A binder to this antibiotic biosynthesis monooxygenase from Leptolyngbyaceae faced a mixed chemical problem. The largely helical site placed hydrophobic side chains beside polar and charged ones, so a nanobody had to cover the former while offering hydrogen-bond partners to the latter. All structures and outcomes described here were computed, and none was tested by experiment.

The target sequence was: MSDFHDCLTRKVAQVTIGEFKPGCFEQAQQLYHEAVSTYADGFDGAYLLRDGNSDRGMSIILWQSEAAKQANQNELHDTILQKMAPLFIERPQNHHYDVVSEIPGNPAKVKKKELAIA

The starting nanobody, numbered sequentially along its chain, was: QVQLQESGGGLVQAGGSLRLSCTYSGQTFRVGRVGWFRQAPGKERETVATIFVHAGVTQYADAVKGRFTISRDNAKDTVYLEMNSLKPEDTAVYYCASGRIGRSLDEFDNWGQGTQVTVSS

The two are predicted to dock like this:
Amino acid sequence: MSDFHDCLTRKVAQVTIGEFKPGCFEQAQQLYHEAVSTYADGFDGAYLLRDGNSDRGMSIILWQSEAAKQANQNELHDTILQKMAPLFIERPQNHHYDVVSEIPGNPAKVKKKELAIA
Amino acid sequence: QVQLQESGGGLVQAGGSLRLSCTYSGQTFRVGRVGWFRQAPGKERETVATIFVHAGVTQYADAVKGRFTISRDNAKDTVYLEMNSLKPEDTAVYYCASGRIGRSLDEFDNWGQGTQVTVSS
Repeated sequence: MSDFHDCLTRKVAQVTIGEFKPGCFEQAQQLYHEAVSTYADGFDGAYLLRDGNSDRGMSIILWQSEAAKQANQNELHDTILQKMAPLFIERPQNHHYDVVSEIPGNPAKVKKKELAIA
Repeated sequence: QVQLQESGGGLVQAGGSLRLSCTYSGQTFRVGRVGWFRQAPGKERETVATIFVHAGVTQYADAVKGRFTISRDNAKDTVYLEMNSLKPEDTAVYYCASGRIGRSLDEFDNWGQGTQVTVSS
């Protein structure tokens, strides 16, 4: 009989939901790209979503584990994100999720873009 | 493609100042990060300073902190390196390089030709 603490390592997602001031989405997108560029090992990808042509958006950042997310916390990233703060109409909502199911796509047949399921 | 052109190098006495310019052209919307690098004879190329062109956030090598300033003018697609209190050990070929927006921090994929900076004692 063994204790399986190792089975508790899961991918995680950080989800941020917010709305930008009119005309600011494109600037926020550029700052988002620069902030995400600071990530290294254990970063599993990111999606920045926009609700049509509105100013509402959602960020999904995927990590191989909670440890990977914590290892990628850094002052440079935070400094870049601080430039984004005044572009929001109000404080965005941040949520942390464990990835409890992951189902791969079928990219070889796709002629249009499809996003991974949240 | 993004092309980079350095200017402003030359000979200067120790304690002096120089301002380097790096103008990028072509598909400039792809530029997310610009850096200045230097290589002295017999030494490996090293990072001097970097700037995120949209955020304006900078990083400096320890050897140049307080003496060098990187800045940008996005209206001119130009990044500057103001070098003050120059020392003979700052003598090197200085290169600018750009990284694409959305790419890893260490991926600089477009390079200028370099400009010589010589600091005499």

In the binder's CDR2, Phe52, His54, Ala55, Val57 and Gln59 together covered target Gln30, Glu34, Leu76, Thr79 and Ile80. In CDR3, Ile101 lay against target Gln30 and His33, while Leu105 met Ser37 and Leu76. This design served as the first running best.

## Design 1

His54Thr with Ala55Ile had a predicted consequence for complex formation: a large loss. Both original residues had made backbone hydrogen bonds to target Glu34, with His54 also packing on Gln30 and Ala55 on Ile80. No reliable pose emerged. Two β-branched side chains may have distorted this stretch of CDR2.

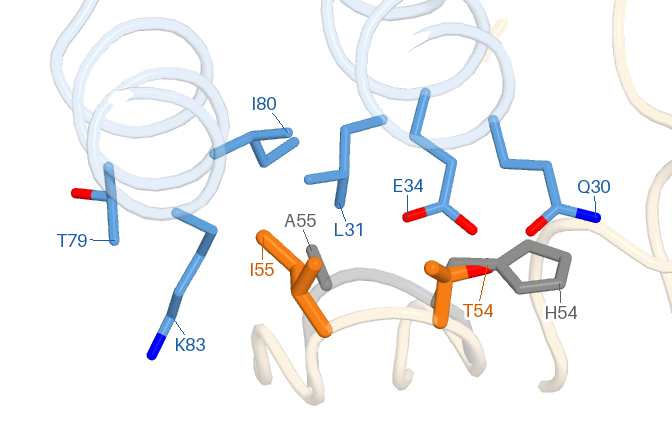
His54Thr and Ala55Ile laid onto the earlier pose near target Gln30, Glu34 and Ile80, with old side chains gray, new ones orange and target residues blue. In every panel, a dashed line is a polar contact in that particular model; a bond that most other predictions lack is treated as absent in the text.

## Design 2

In silico, the affinity of the Phe52Leu and Val57Phe variant fell far below the running best. Phe52 had bridged target Glu34, Leu76 and Ile80, and Val57 had rested on Thr79 and Ile80. The variant could not be placed confidently, suggesting that hydrophobicity was insufficient without the right shape.

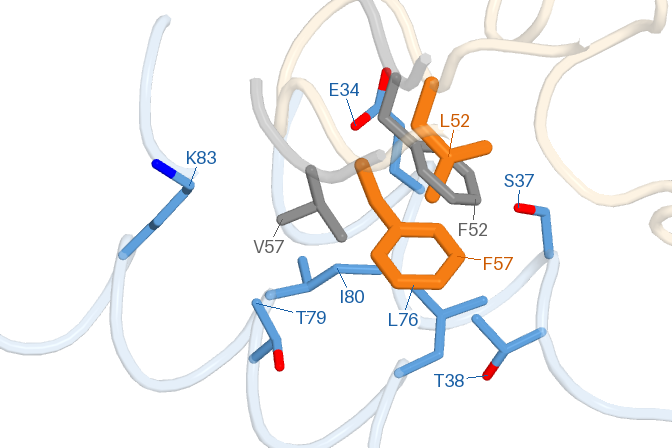
Phe52Leu and Val57Phe near target Glu34, Leu76, Thr79 and Ile80.

## Design 3

For this binder, Gly99Ala with Ile101Pro helped predicted binding. Position 99 made no lasting contact before or after. Pro101 kept the packing on target His33 but gave up Gln30, and binder Val53 gained a backbone hydrogen bond to Glu34. Both replacements restrict backbone motion, so either might have steadied CDR3. The pair was carried forward.

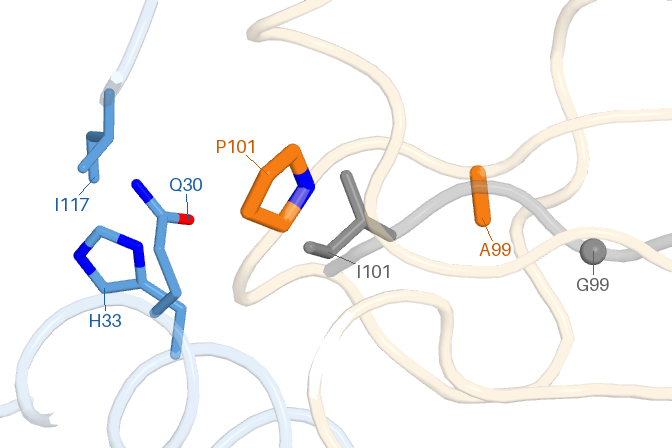
Gly99Ala and Ile101Pro with target Gln30 and His33.

## Design 4

Owing to Val57Trp, the modelled complex weakened sharply. Valine had fitted against target Thr79 and Ile80, whereas tryptophan yielded no dependable pose. This lone replacement suggested that there was too little room for a large ring, which could also explain design 2.

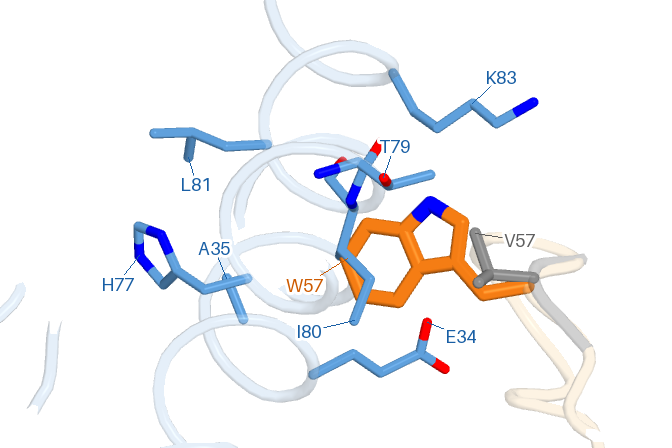
Val57Trp superimposed on the earlier pose beside target Thr79, Ile80 and Lys83.

## Design 5

Phe29Leu with Arg103His made no appreciable difference to predicted complex formation. Position 29 in CDR1 stayed clear of the target, and either side chain at 103 only grazed target Ser37. Neither replacement was kept.

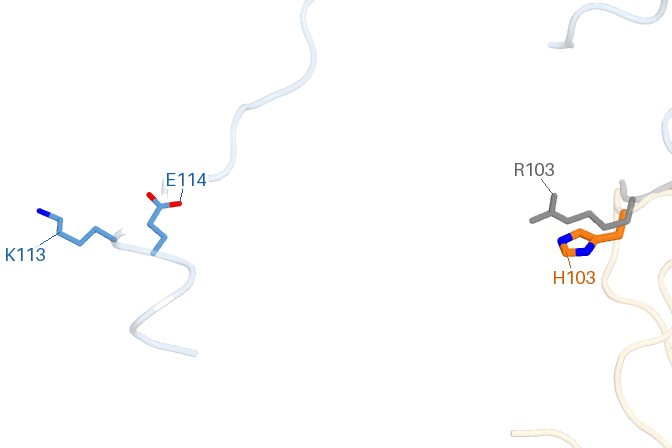
Arg103His with target Lys113 and Glu114.

## Design 6

The Gly102His and Leu105Ser variant declined in computed affinity relative to the running best. Gly102 had shared a main-chain hydrogen bond with target His33, which His102 exchanged for packing. Leu105 had hydrogen-bonded through its backbone to Ser37 and packed on Ser37 and Leu76, but Ser105 held no steady contact. Either loss could have mattered.

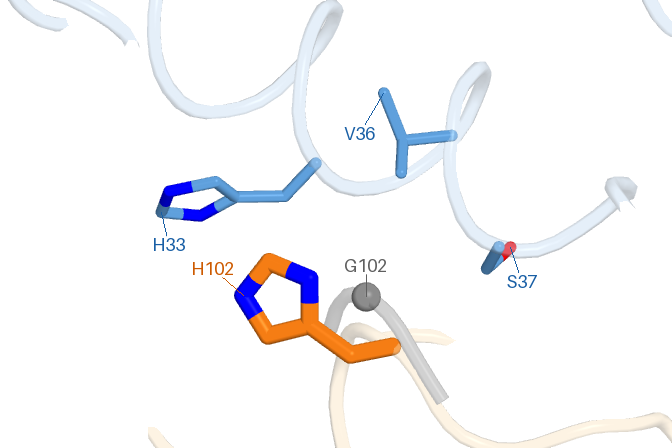
Gly102His with target His33, Val36 and Ser37.

## Design 7

Phe29Tyr with Ala55Trp severely hindered predicted binding, leaving no credible pose. Phe29 had lain outside the interface, while Ala55 had sat against target Glu34 and Ile80. Crowding by tryptophan was the likelier cause, although it was not tested alone.

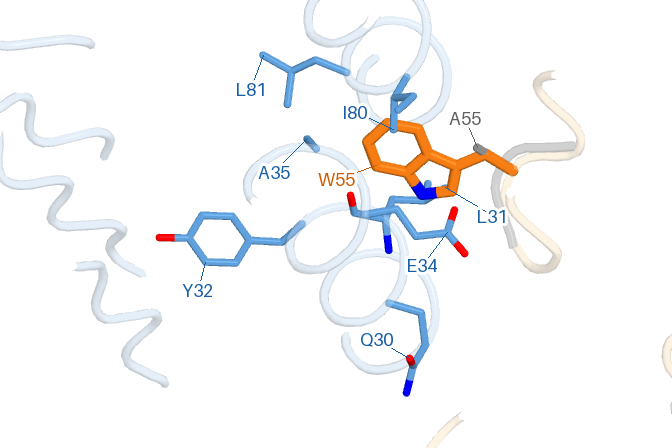
Ala55Trp overlaid on the earlier pose near target Leu31, Glu34 and Ile80.

## Design 8

With Val57Lys and Gly102Tyr, the modelled complex weakened greatly and its arrangement became uncertain. A long, charged side chain replaced the valine on target Thr79 and Ile80, and a ring was added where glycine had bonded to the backbone of His33. Both were plausible misfits.

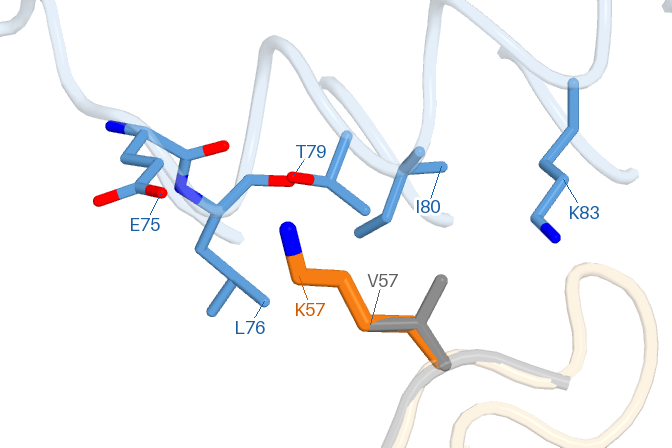
Val57Lys placed on the earlier pose near target Thr79, Ile80 and Lys83.

## Design 9

Pro101Leu with Ser104Asn brought a predicted loss in complex formation. Leu101 reached target Glu34 as well as His33, and Asn104, like serine, merely brushed Ser37. The contacts did not explain the decline, though losing proline's rigidity might have.

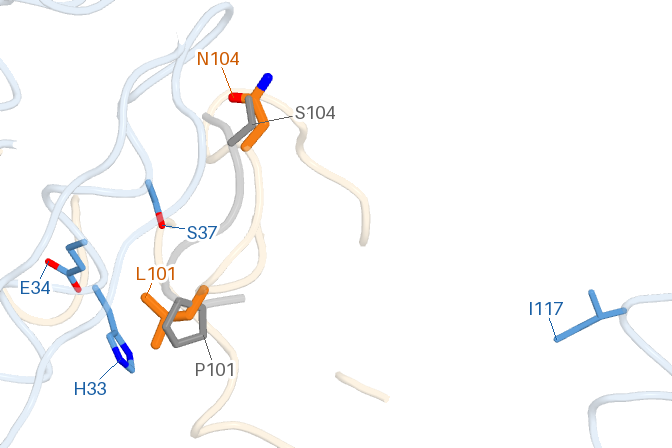
Pro101Leu and Ser104Asn with target His33, Glu34 and Ser37.

## Design 10

In silico, the Ala55Pro and Gly102Lys variant's affinity dropped steeply, and no pose was trustworthy. Both original residues had made backbone hydrogen bonds, to target Glu34 and His33 respectively. Proline lacks the amide hydrogen that a backbone would donate to a carboxylate, but the lysine may also have contributed.

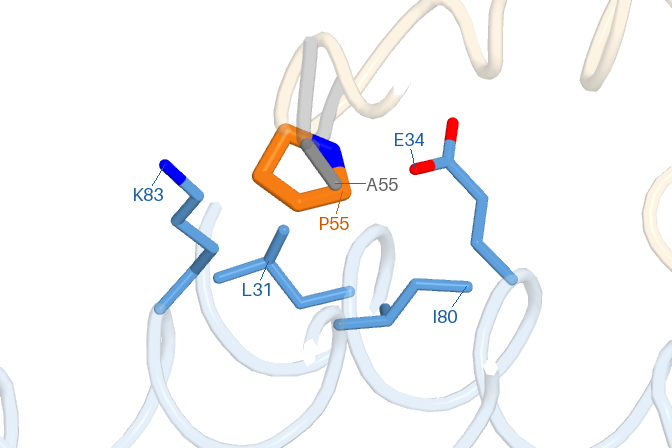
Ala55Pro laid onto the earlier pose beside target Glu34 and Ile80.

## Design 11

Ala55Ser helped predicted binding. Serine retained the backbone hydrogen bond to target Glu34 and added a second bond through its side chain, while alanine's packing on Ile80 disappeared. A small hydroxyl donor apparently suited the carboxylate without the bulk of isoleucine or tryptophan. This became the running best.

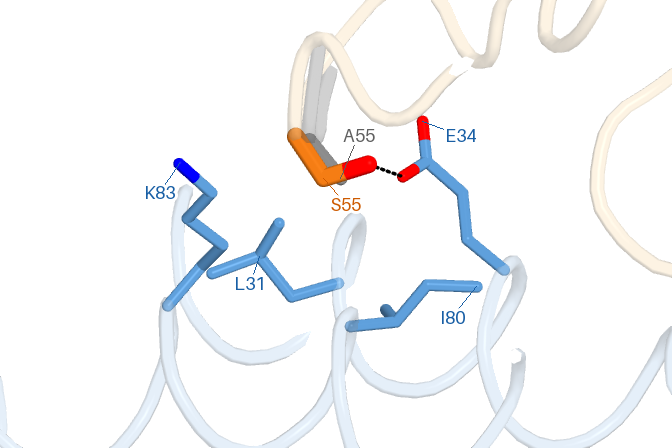
Ala55Ser with target Leu31, Glu34 and Ile80.

## Design 12

After Arg30Ser, the modelled complex stayed about as strong as before. Neither side chain at this CDR1 position engaged the target consistently, so the charge was probably dispensable. The running best was unchanged.

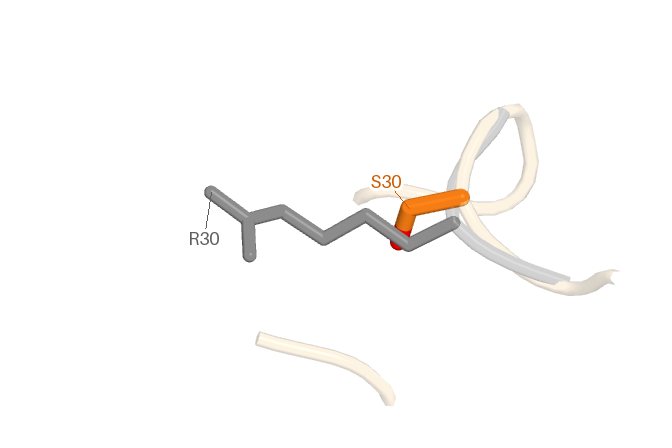
Arg30Ser, with no target residue close enough to draw.

## Design 13

Phe52Asp with Leu105Thr caused a large predicted loss, with no well-defined complex. Both original side chains had packed on target Leu76, with Leu105 by now also covering Ser37 and Thr38. The pair removed hydrophobic surface and would have put a negative charge near Glu34, where repulsion was likely.

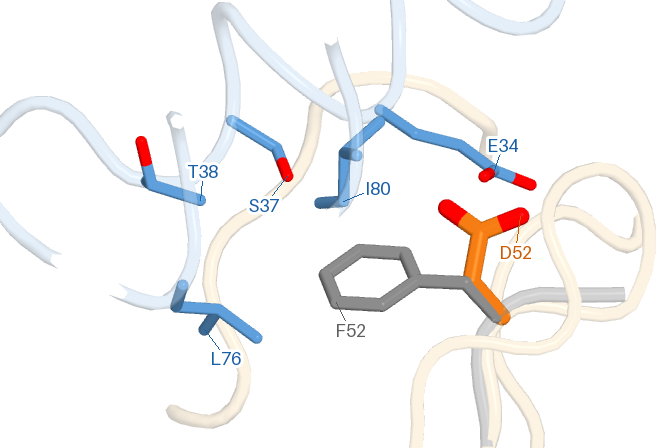
Phe52Asp superimposed on the earlier pose near target Glu34, Leu76 and Ile80.

## Design 14

The Phe52Met variant's computed affinity was on par with the running best. Methionine kept target Glu34 and Ile80 but lost Leu76, while binder Val57 picked up Leu76 and Lys83. An aromatic ring thus seemed unnecessary when a flexible hydrophobic chain took its place. Phenylalanine was retained.

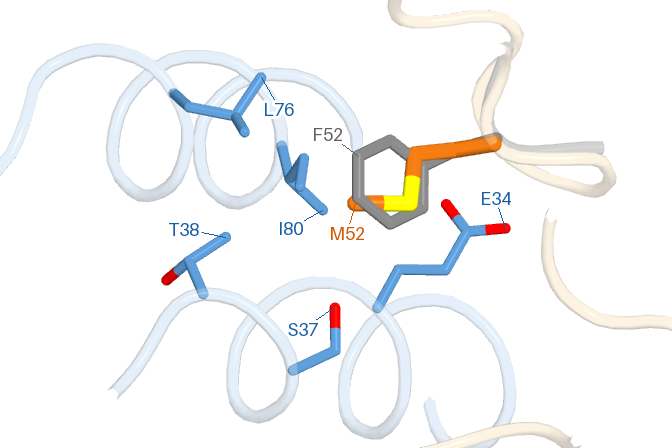
Phe52Met with target Glu34, Leu76 and Ile80.

## Design 15

Gly32Ile with Ser55Gly strongly hindered predicted binding. In CDR1, Ile32 packed on target Glu34, which glycine had scarcely reached, while Gly55 kept only the backbone bond to it. Binder Pro101 lost His33, and Val57 gained Lys83. Covering a carboxylate with hydrocarbon while removing one of its donors was probably costly.

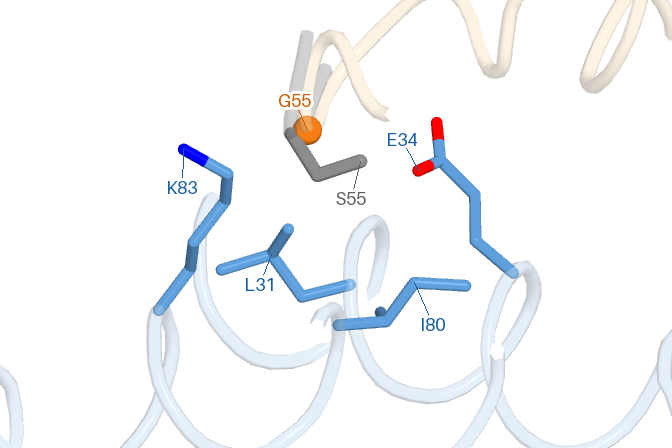
Ser55Gly with target Leu31, Glu34 and Ile80.

## Design 16

Owing to Val57Lys and Gly102Ser, the modelled complex weakened drastically and lacked a convincing pose. Gly102 by now only skimmed target His33 and Ser37, while Val57 still packed on Thr79 and Ile80. The resemblance to design 8 pointed toward lysine, although both designs also replaced the glycine.

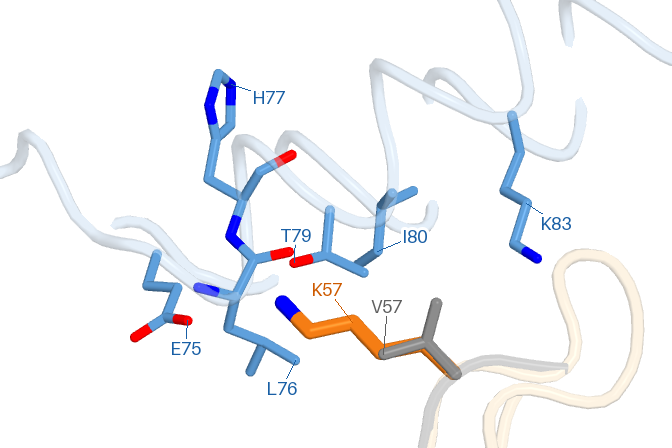
Val57Lys overlaid on the earlier pose near target Leu76, Thr79, Ile80 and Lys83.

## Design 17

Gly32Asn with Ser104Arg produced a predicted gain in complex formation. Both positions had previously made only glancing contact. Asn32 packed on target His33 and Glu34 and hydrogen-bonded to Ser37, while Arg104 reached a target loop, packing on Ala40 and forming a salt bridge with Asp41. Each appeared to suit its polar surroundings, but their shares could not be separated. Both were carried forward.

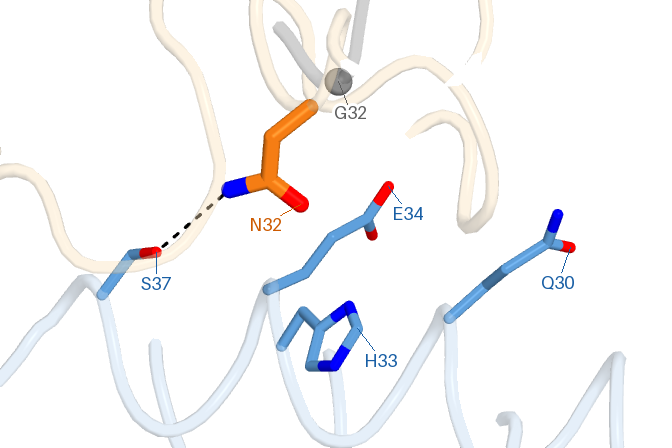
Gly32Asn with target His33, Glu34 and Ser37.

## Design 18

In silico, the Ser55Gly variant's affinity declined relative to the running best. The backbone bond to target Glu34 survived, but the side-chain bond vanished. Binder Arg104 also left Ala40, and Val57 gained Lys83. Made alone, this replacement supported the inference that the serine hydroxyl was useful, and Ser55 stayed.

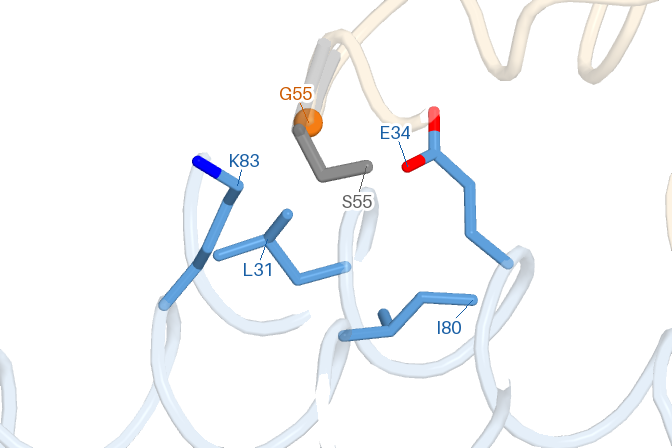
Ser55Gly beside target Glu34, Ile80 and Lys83.

## What the target wants

Design 17 was the overall best, with a confidently modelled interface and far better predicted binding than the start. It carried Gly32Asn, Ala55Ser, Gly99Ala, Ile101Pro and Ser104Arg.

Its sequence was: QVQLQESGGGLVQAGGSLRLSCTYSGQTFRVNRVGWFRQAPGKERETVATIFVHSGVTQYADAVKGRFTISRDNAKDTVYLEMNSLKPEDTAVYYCASARPGRRLDEFDNWGQGTQVTVSS

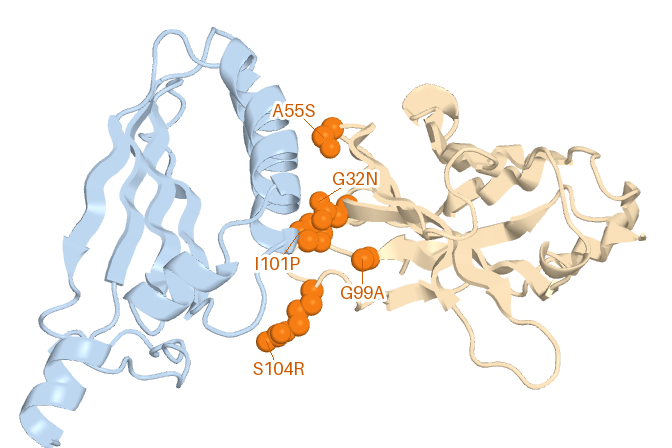
The final complex, with the target pale blue, the binder pale orange and side chains that differ from the start shown as orange spheres.

The predictions favored surrounding target Glu34 with hydrogen bonds, supplied by the backbone of binder Val53, His54 and Ser55 and by the serine hydroxyl. His54 also bonded to target Gln30. Beside this polar center, they favored hydrophobic cover for target Leu76 and Ile80: phenylalanine or methionine at binder position 52, compact valine at 57 and leucine at 105, with Gln59 adding packing. At the margins, they favored Pro101 against target His33, introduced with Ala99, and the pairing of Asn32 and Arg104, which reached target Ser37 and Asp41.

The clearest things to avoid, by these predictions, were a large ring at binder position 57 and removal of the hydroxyl at 55. Bulk or proline at 55, lysine at 57, isoleucine at 32, polar replacements at 52 or 105 and any side chain tried at 102 also fared poorly, though only in combination with other replacements.